The target was a PRC-barrel domain-containing protein from Nostocales.

Target sequence: MTLHNLDEYYSDYCDETLSCFDVKNFYVHTKDELISVVTNILVDGNNGRFRYFVIDKGFWLFRTKVLLPVGLASVDYDNKCISVPGLTKEQFNNLPEFQEDFIIDNDYEEQVRDVYRPLVTVTDLHPFYRAATYNYMLEPYFYEVSDRNLKMYEEHLMSRKNIFWRNTIIRRQKYACLRAFMETA

Starting minibinder sequence: SHRDSPKEFARIFIKEGEKDLKKLEKLEVEDKEYKEEVKKELKKLIEIAKKALKKLEKLGEEDLEKAEEIANFLINHARFFNDEYFNI

Predicted complex (target, then binder):
């Protein structure tokens, strides 16, 4: 799986529309305390969907980064913070480290999910996680963006990229057809 | 409360900086001159954060934009510091 920083993946297609829902630099809270800030959003290069928030662990010399699957976050835009309901400081401290040069494979993603999985298995939040019909290949409770506004922002960026690409193809096809007609006429 | 996030962040920022300074004092490194440079810069940034916290404590709730500006200043300087000294 190839993951990209949001700014790099969508750089040619971004506008200010819905950018107020970009959660970069939002505070990150556990149940009881502020613990960090969002550094980046990682995008799946295969489909353009948000996949992880990159979160600072520590701030200074011994600063590391950890990943938060986007489907687990609760967002408060008025206070510019995100939280993971039920996440503890201890669980946060047990997250595997992330570095920009890491290969993000299924084993690494499973290590990340294992730390958060107790939060997903609480029946009040995700009653169908253990159902036989749950898609463990996609892990939708981890990766489907649940916040409506963040979802709209994701879809806006994807739509902008699709419209740009489609218009480029249509223009190229129009000129190719016109050239072919002119050469045979 | 989440409304106090800029002040809460500044307090955590200072606390973590002081903790890292203590870890740095105990860290055995080959380049001792570089270690002293990193210590000096970390102390400087901790003092800047303490001054920023005092400014945040004087702001009223109507000054939310100013409080966010100060917090973003701290976030950006921590990132710059880490980028410069990541490989201690």
């Amino acid at each position: 799986m190839t993951l990209h920083n949001l700014d790099e993946y969508y750089s040619d297609y971004c506008d200010e529309t819905l950018s107020c829902f970009d959660v970069k630099n939002f505070y990150v809270h556990t149940k009881d305390e502020l613990i960090s800030v969002v550094t980046n959003i990682l995008v799946d290069g295969n489909n353009g969907r948000f996949r992880y928030f990159v979160i600072d662990k520590g701030f200074w010399l011994f600063r590391t980064k950890v990943l938060l699957p986007v489907g687990l976050a609760s967002v408060d835009y008025d206070n510019k913070c995100i939280s993971v309901p039920g996440l503890t400081k201890e669980q946060f401290n047990n997250l595997p480290e992330f570095q920009e040069d890491f290969i993000i494979d299924n084993d690494y993603e499973e290590q990340v999910r294992d730390v958060y999985r107790p939060l997903v298995t609480v029946t009040d939040l995700h009653p169908f996680y253990r159902a036989a019909t749950y898609n463990y290949m996609l892990e939708p409770y981890f990766y489907e963006v649940s916040d409506r506004n963040l979802k709209m922002y994701e879809e806006h960026l994807m739509s902008r990229k699709n419209i740009f690409w489609r218009n480029t193809i249509i223009r190229r096809q129009k000129y190719a057809c016109l050239r072919a007609f002119m050469e045979t006429a | 409360s989440h409304r106090d996030s800029p002040k809460e962040f500044a307090r955590i920022f200072i606390k973590e900086g002081e903790k890292d300074l203590k870890k740095l004092e105990k860290l055995e490194v080959e380049d001792k001159e570089y270690k002293e440079e990193v210590k000096k810069e970390l102390k400087k940034l901790i003092e800047i954060a303490k001054k920023a916290l005092k400014k945040l404590e004087k702001l009223g709730e109507e000054d939310l934009e100013k409080a966010e500006e100060i917090a973003n200043f701290l976030i950006n300087h921590a990132r710059f510091f880490n980028d410069e000294y990541f490989n201690i």

However plausible, the structures and binding effects described here were all computed, not measured.

## Mutant 1: R79Y

The edit R79Y, in the binder's third helix, decreased predicted affinity. Neither the starting design nor the mutant could be placed reliably on the target, so contacts could not explain the loss.

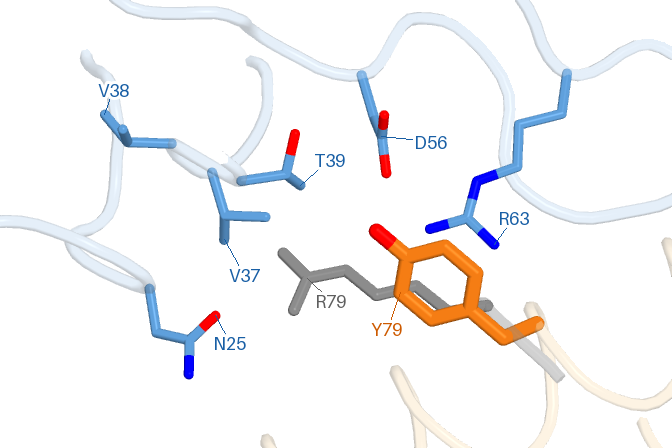
R79Y, with the old side chain in gray, the new one in orange, and target residues including N25, T39 and D56 in blue. The close-ups each come from a single predicted structure, whose polar contacts are dashed; the text goes by what most predictions agree on, which may be fewer bonds.

## Mutant 2: G17F

Predicted affinity also fell with G17F, in helix 1. A large ring replaced the smallest residue, but the binding mode remained uncertain, and glycine was kept.

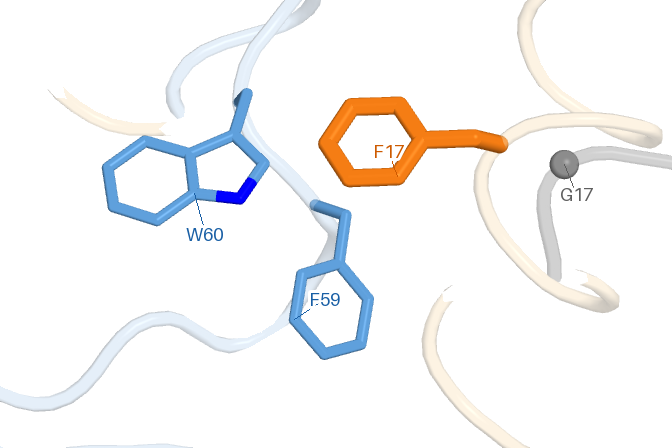
G17F with target F59 and W60.

## Mutant 3: F9R/L45A

F9R/L45A, spanning helices 1 and 2, lowered predicted affinity relative to the start. Both edits removed hydrophobic surface, though without a dependable model of the complex neither could be tied to a contact.

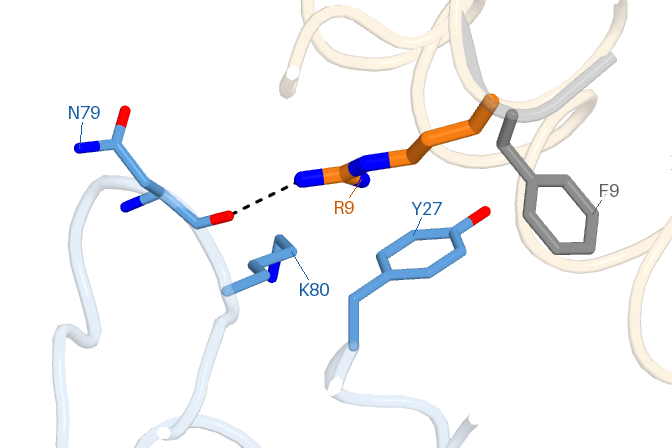
F9R with target Y27, N79 and K80, the old binder superimposed on the new pose.

## Mutant 4: F9I/A71F

Combining edits in helices 1 and 3, F9I/A71F gave another decrease in predicted affinity. The binder's placement was again unresolved, and the start remained the best design so far.

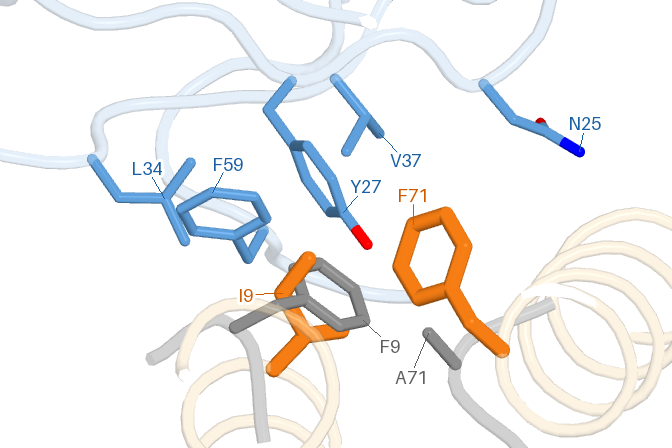
F9I/A71F with target N25, Y27, L34, V37 and F59.

## Mutant 5: E68F

E68F, in helix 3, produced a large increase in predicted affinity. The binder now adopted a well-defined pose, with F68 against target Y27, N79 and K80. An aromatic ring probably suited the tyrosine and the lysine's hydrocarbon stem better than a carboxylate, which is costly to remove from water. The edit was carried forward.

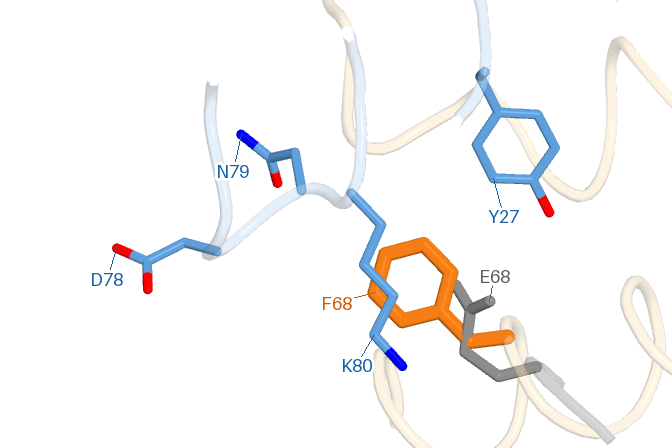
E68F with target Y27, D78, N79 and K80.

## Mutant 6: I12V/A71Y

Adding I12V/A71Y to the E68F design decreased predicted affinity. In helix 1, I12 had lain against target L34 and F59, whereas the shorter valine reached only F59. Binder A71 had just grazed target Y27; tyrosine met N25, Y27 and V37 and hydrogen-bonded to the N25 backbone, but binder F68 lost touch with target N79. Either the shortened side chain or crowding by the tyrosine may have outweighed the new contacts.

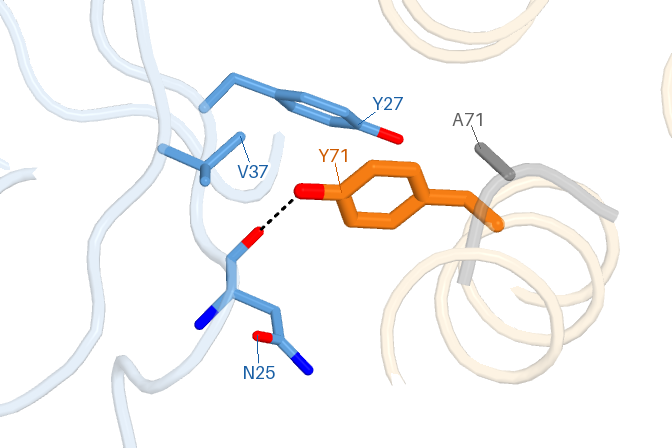
A71Y with target N25, Y27 and V37.

## Mutant 7: A78L/R79F

Predicted affinity dropped with the helix 3 pair A78L/R79F. Leucine kept alanine's contact with target W60 and added F59. Phenylalanine rested on target V37 and T39, but gave up arginine's hydrogen bonds to N25 and the V38 backbone and its salt bridge with D56. The bridge from binder D83 to target R63 also disappeared. These polar losses were the likelier cause, although the edits were not tested apart.

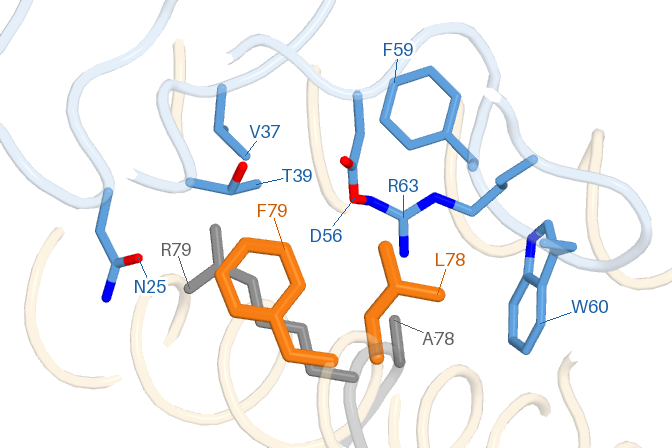
A78L/R79F with target residues including N25, T39, D56, F59 and W60.

## Mutant 8: N82I

Late in helix 3, N82I reduced predicted affinity. Asparagine had contacted target W60 and hydrogen-bonded to the F59 backbone. Isoleucine touched target W60, L61 and R63, and binder F86 also reached L61, but the extra packing apparently did not repay the lost hydrogen bond.

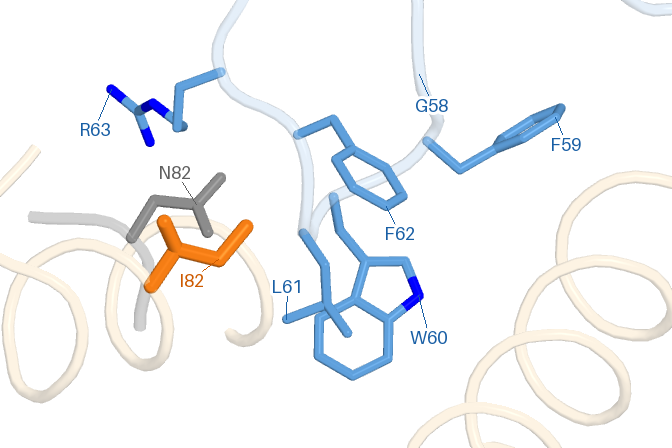
N82I with the target loop from G58 to R63.

## Mutant 9: G17S/I75V

G17S/I75V caused a large decrease in predicted affinity. Binder position 17 lost its faint contact with target W60. In helix 3, I75 had sat against target N25 and V37, while valine only brushed N25. Removing a methylene group may have loosened this patch, though the serine could have contributed too.

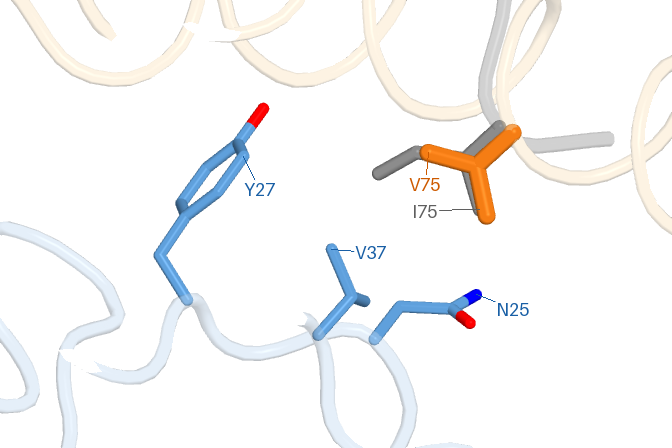
I75V with target N25, Y27 and V37.

## Mutant 10: R3E

The charge reversal R3E left predicted affinity essentially unchanged. Both arginine and glutamate at this binder loop position only skimmed target N79, suggesting that charge mattered little here. The E68F design remained the best so far.

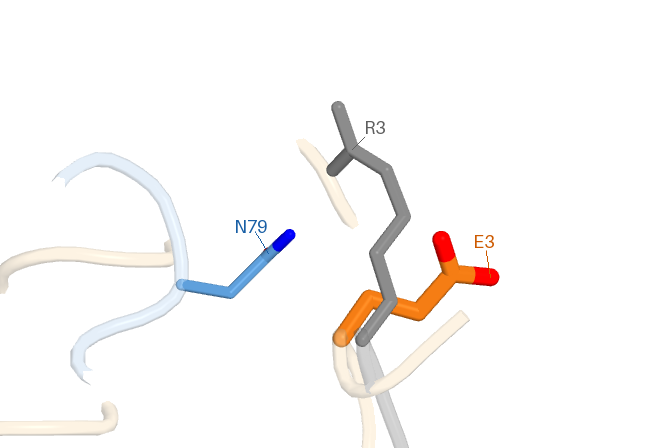
R3E with target N79.

## Mutant 11: D83Y

With D83Y, in helix 3, predicted affinity decreased. Aspartate had formed a salt bridge with target R63, whereas tyrosine found no lasting partner. The missing charge pair was the simplest explanation.

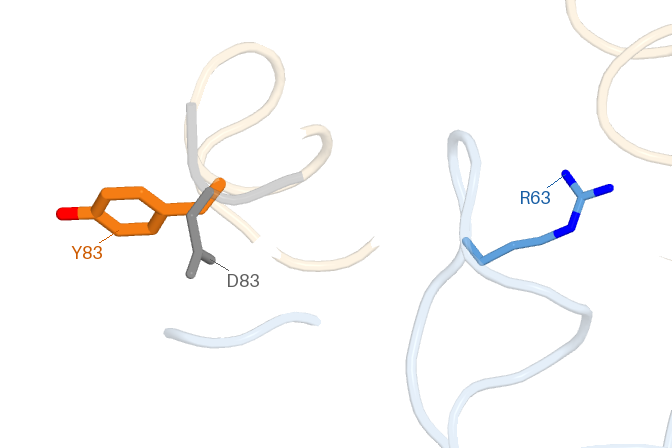
D83Y with target R63.

## Mutant 12: F9V/I75E

Predicted affinity fell steeply with F9V/I75E, and the binder could no longer be positioned reliably. Its F9 had covered target Y27, L34, V37 and F59, and its I75 had met N25 and V37. Shrinking one side chain and charging the other probably disrupted a shared hydrophobic patch, but their separate effects were unknown.

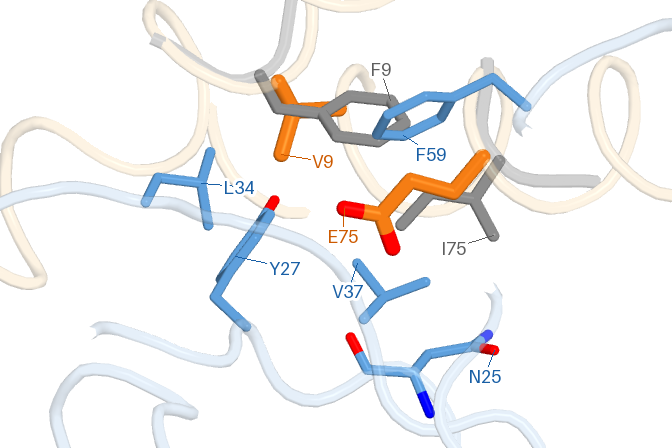
F9V/I75E superimposed on the earlier design's pose, with target N25, Y27, L34, V37 and F59.

## Mutant 13: R3F/R79K

R3F/R79K sharply decreased predicted affinity. Binder position 3 still made only glancing contact with target N79. At position 79, lysine preserved the charge but none of arginine's interactions with target N25, V38, T39 and D56. Binder N82 also lost its packing against target W60, and binder D83 its bridge to R63. Since position 3 had tolerated glutamate, the loss probably reflected a need for arginine's guanidinium group, which can bond to several partners across a broad, flat edge.

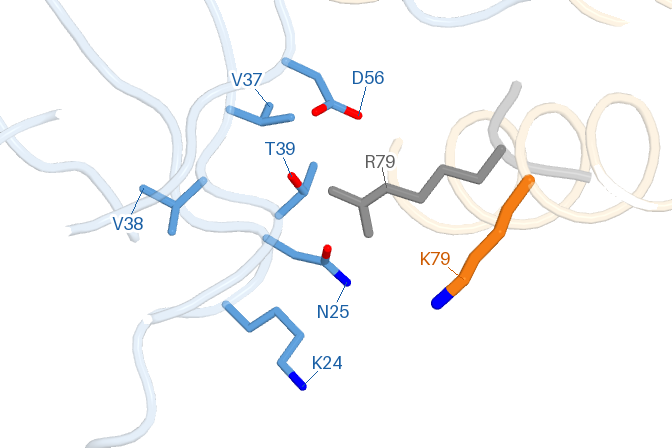
R79K with target residues including N25, V38, T39 and D56.

## Mutant 14: F13L

Predicted affinity rose with F13L, in helix 1. Phenylalanine had contacted only target W60; leucine fitted against both F59 and W60 and made a backbone hydrogen bond to W60. Binder D20 also reached target F62, although binder R79 now lay near the similarly charged target R63. The smaller side chain may have let the target loop settle closer. F13L/E68F became the best design so far.

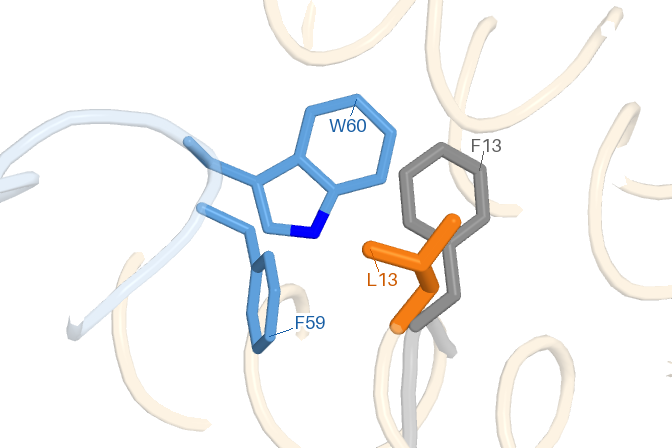
F13L with target F59 and W60.

## Mutant 15: G17M

On this background, G17M greatly decreased predicted affinity. Methionine pressed against target W60, which glycine had scarcely touched, and binder D20 and N82 gained contacts with target W60 and L61, respectively. However, binder I12 lost target L34, and L13 lost both its packing with F59 and its hydrogen bond to W60. A side chain here probably occupied space that the target loop needed, consistent with the losses in the phenylalanine and serine mutants.

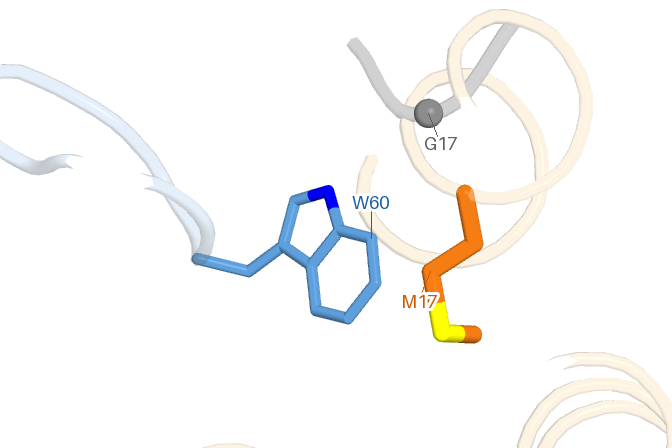
G17M with target W60.

## Mutant 16: E65Y/N82R

The helix 3 edits E65Y/N82R brought a large drop in predicted affinity. Tyrosine gave up glutamate's salt bridge with target K80 and made no stable contact. In the best design so far, binder N82 lay against target W60 and R63, hydrogen-bonding to R63 and the W60 backbone. Arginine still touched R63 and bridged to target D56, but lost those hydrogen bonds, while binder E16 parted from target F59. As with N82I, losing the bond to the loop backbone may have mattered, though E65Y could have shared responsibility.

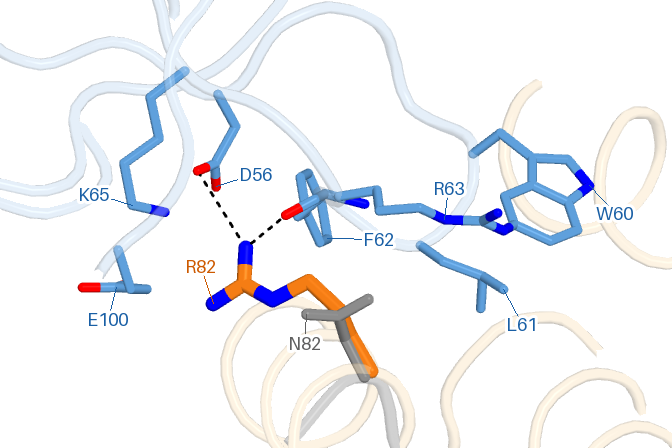
N82R with target residues including D56, W60 and R63.

## Mutant 17: A71G/F86K

A71G/F86K increased predicted affinity. Glycine, like alanine, made only marginal contact with target Y27, but binder I75 now packed against that ring. In the binder's terminal loop, F86 had lacked a steady partner, whereas lysine lightly touched target L61 and E100. The gain came despite loss of the bridge between binder E65 and target K80. More room near Y27 or a weak attraction to E100 might have helped, but neither edit was isolated. Both were kept.

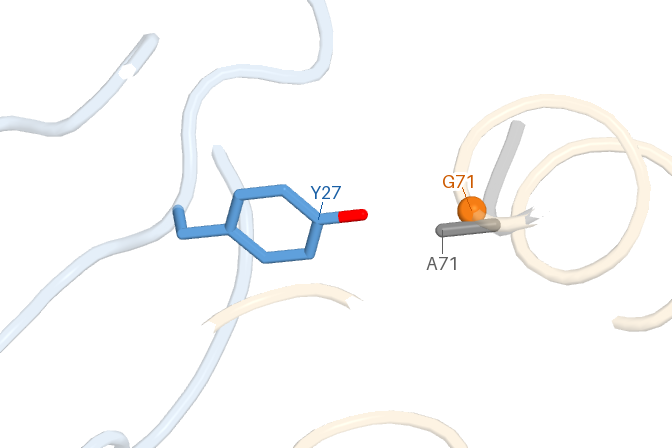
A71G with target Y27.

## The final design

The best design overall was F13L/E68F/A71G/F86K, with a confidently modelled interface and far higher predicted affinity than the start.

Final sequence: SHRDSPKEFARILIKEGEKDLKKLEKLEVEDKEYKEEVKKELKKLIEIAKKALKKLEKLGEEDLEKAFEIGNFLINHARFFNDEYKNI

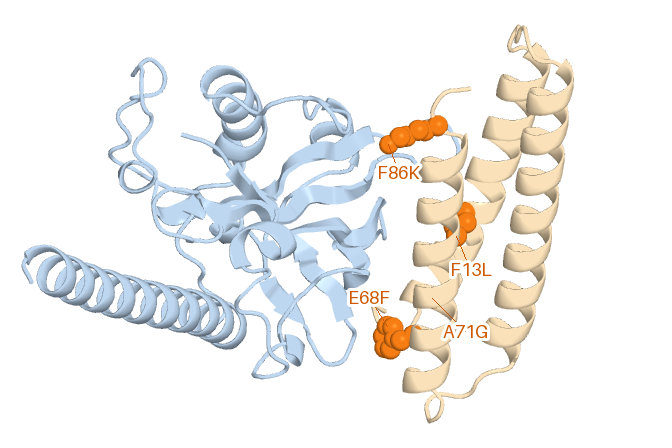
The final complex, with the target in pale blue, the binder in pale orange, and side chains that differ from the start as orange spheres.

## What the target wants

The predictions favored hydrophobic cover for the target surface around Y27, L34 and V37, supplied by aromatic rings at binder positions 9 and 68 and isoleucines at 12 and 75. Mutants with a large ring at binder position 71 fared worse and the one with glycine fared better, always alongside a second edit.

At the target loop from F59 to F62, they favored a close fit over added bulk: leucine at binder position 13 and glycine at 17, with binder L42, L45, A78 and F81 helping to enclose target W60.

The preferred polar residues were arginine at binder position 79, for target N25, V38, T39 and D56, and asparagine at 82, for the loop backbone. Aspartate also outperformed tyrosine at 83, although its salt bridge was not among the final contacts. The changes to avoid, by these predictions, were replacing these polar residues, filling the space at 17, and shrinking or charging the hydrophobic side chains at 9 and 75.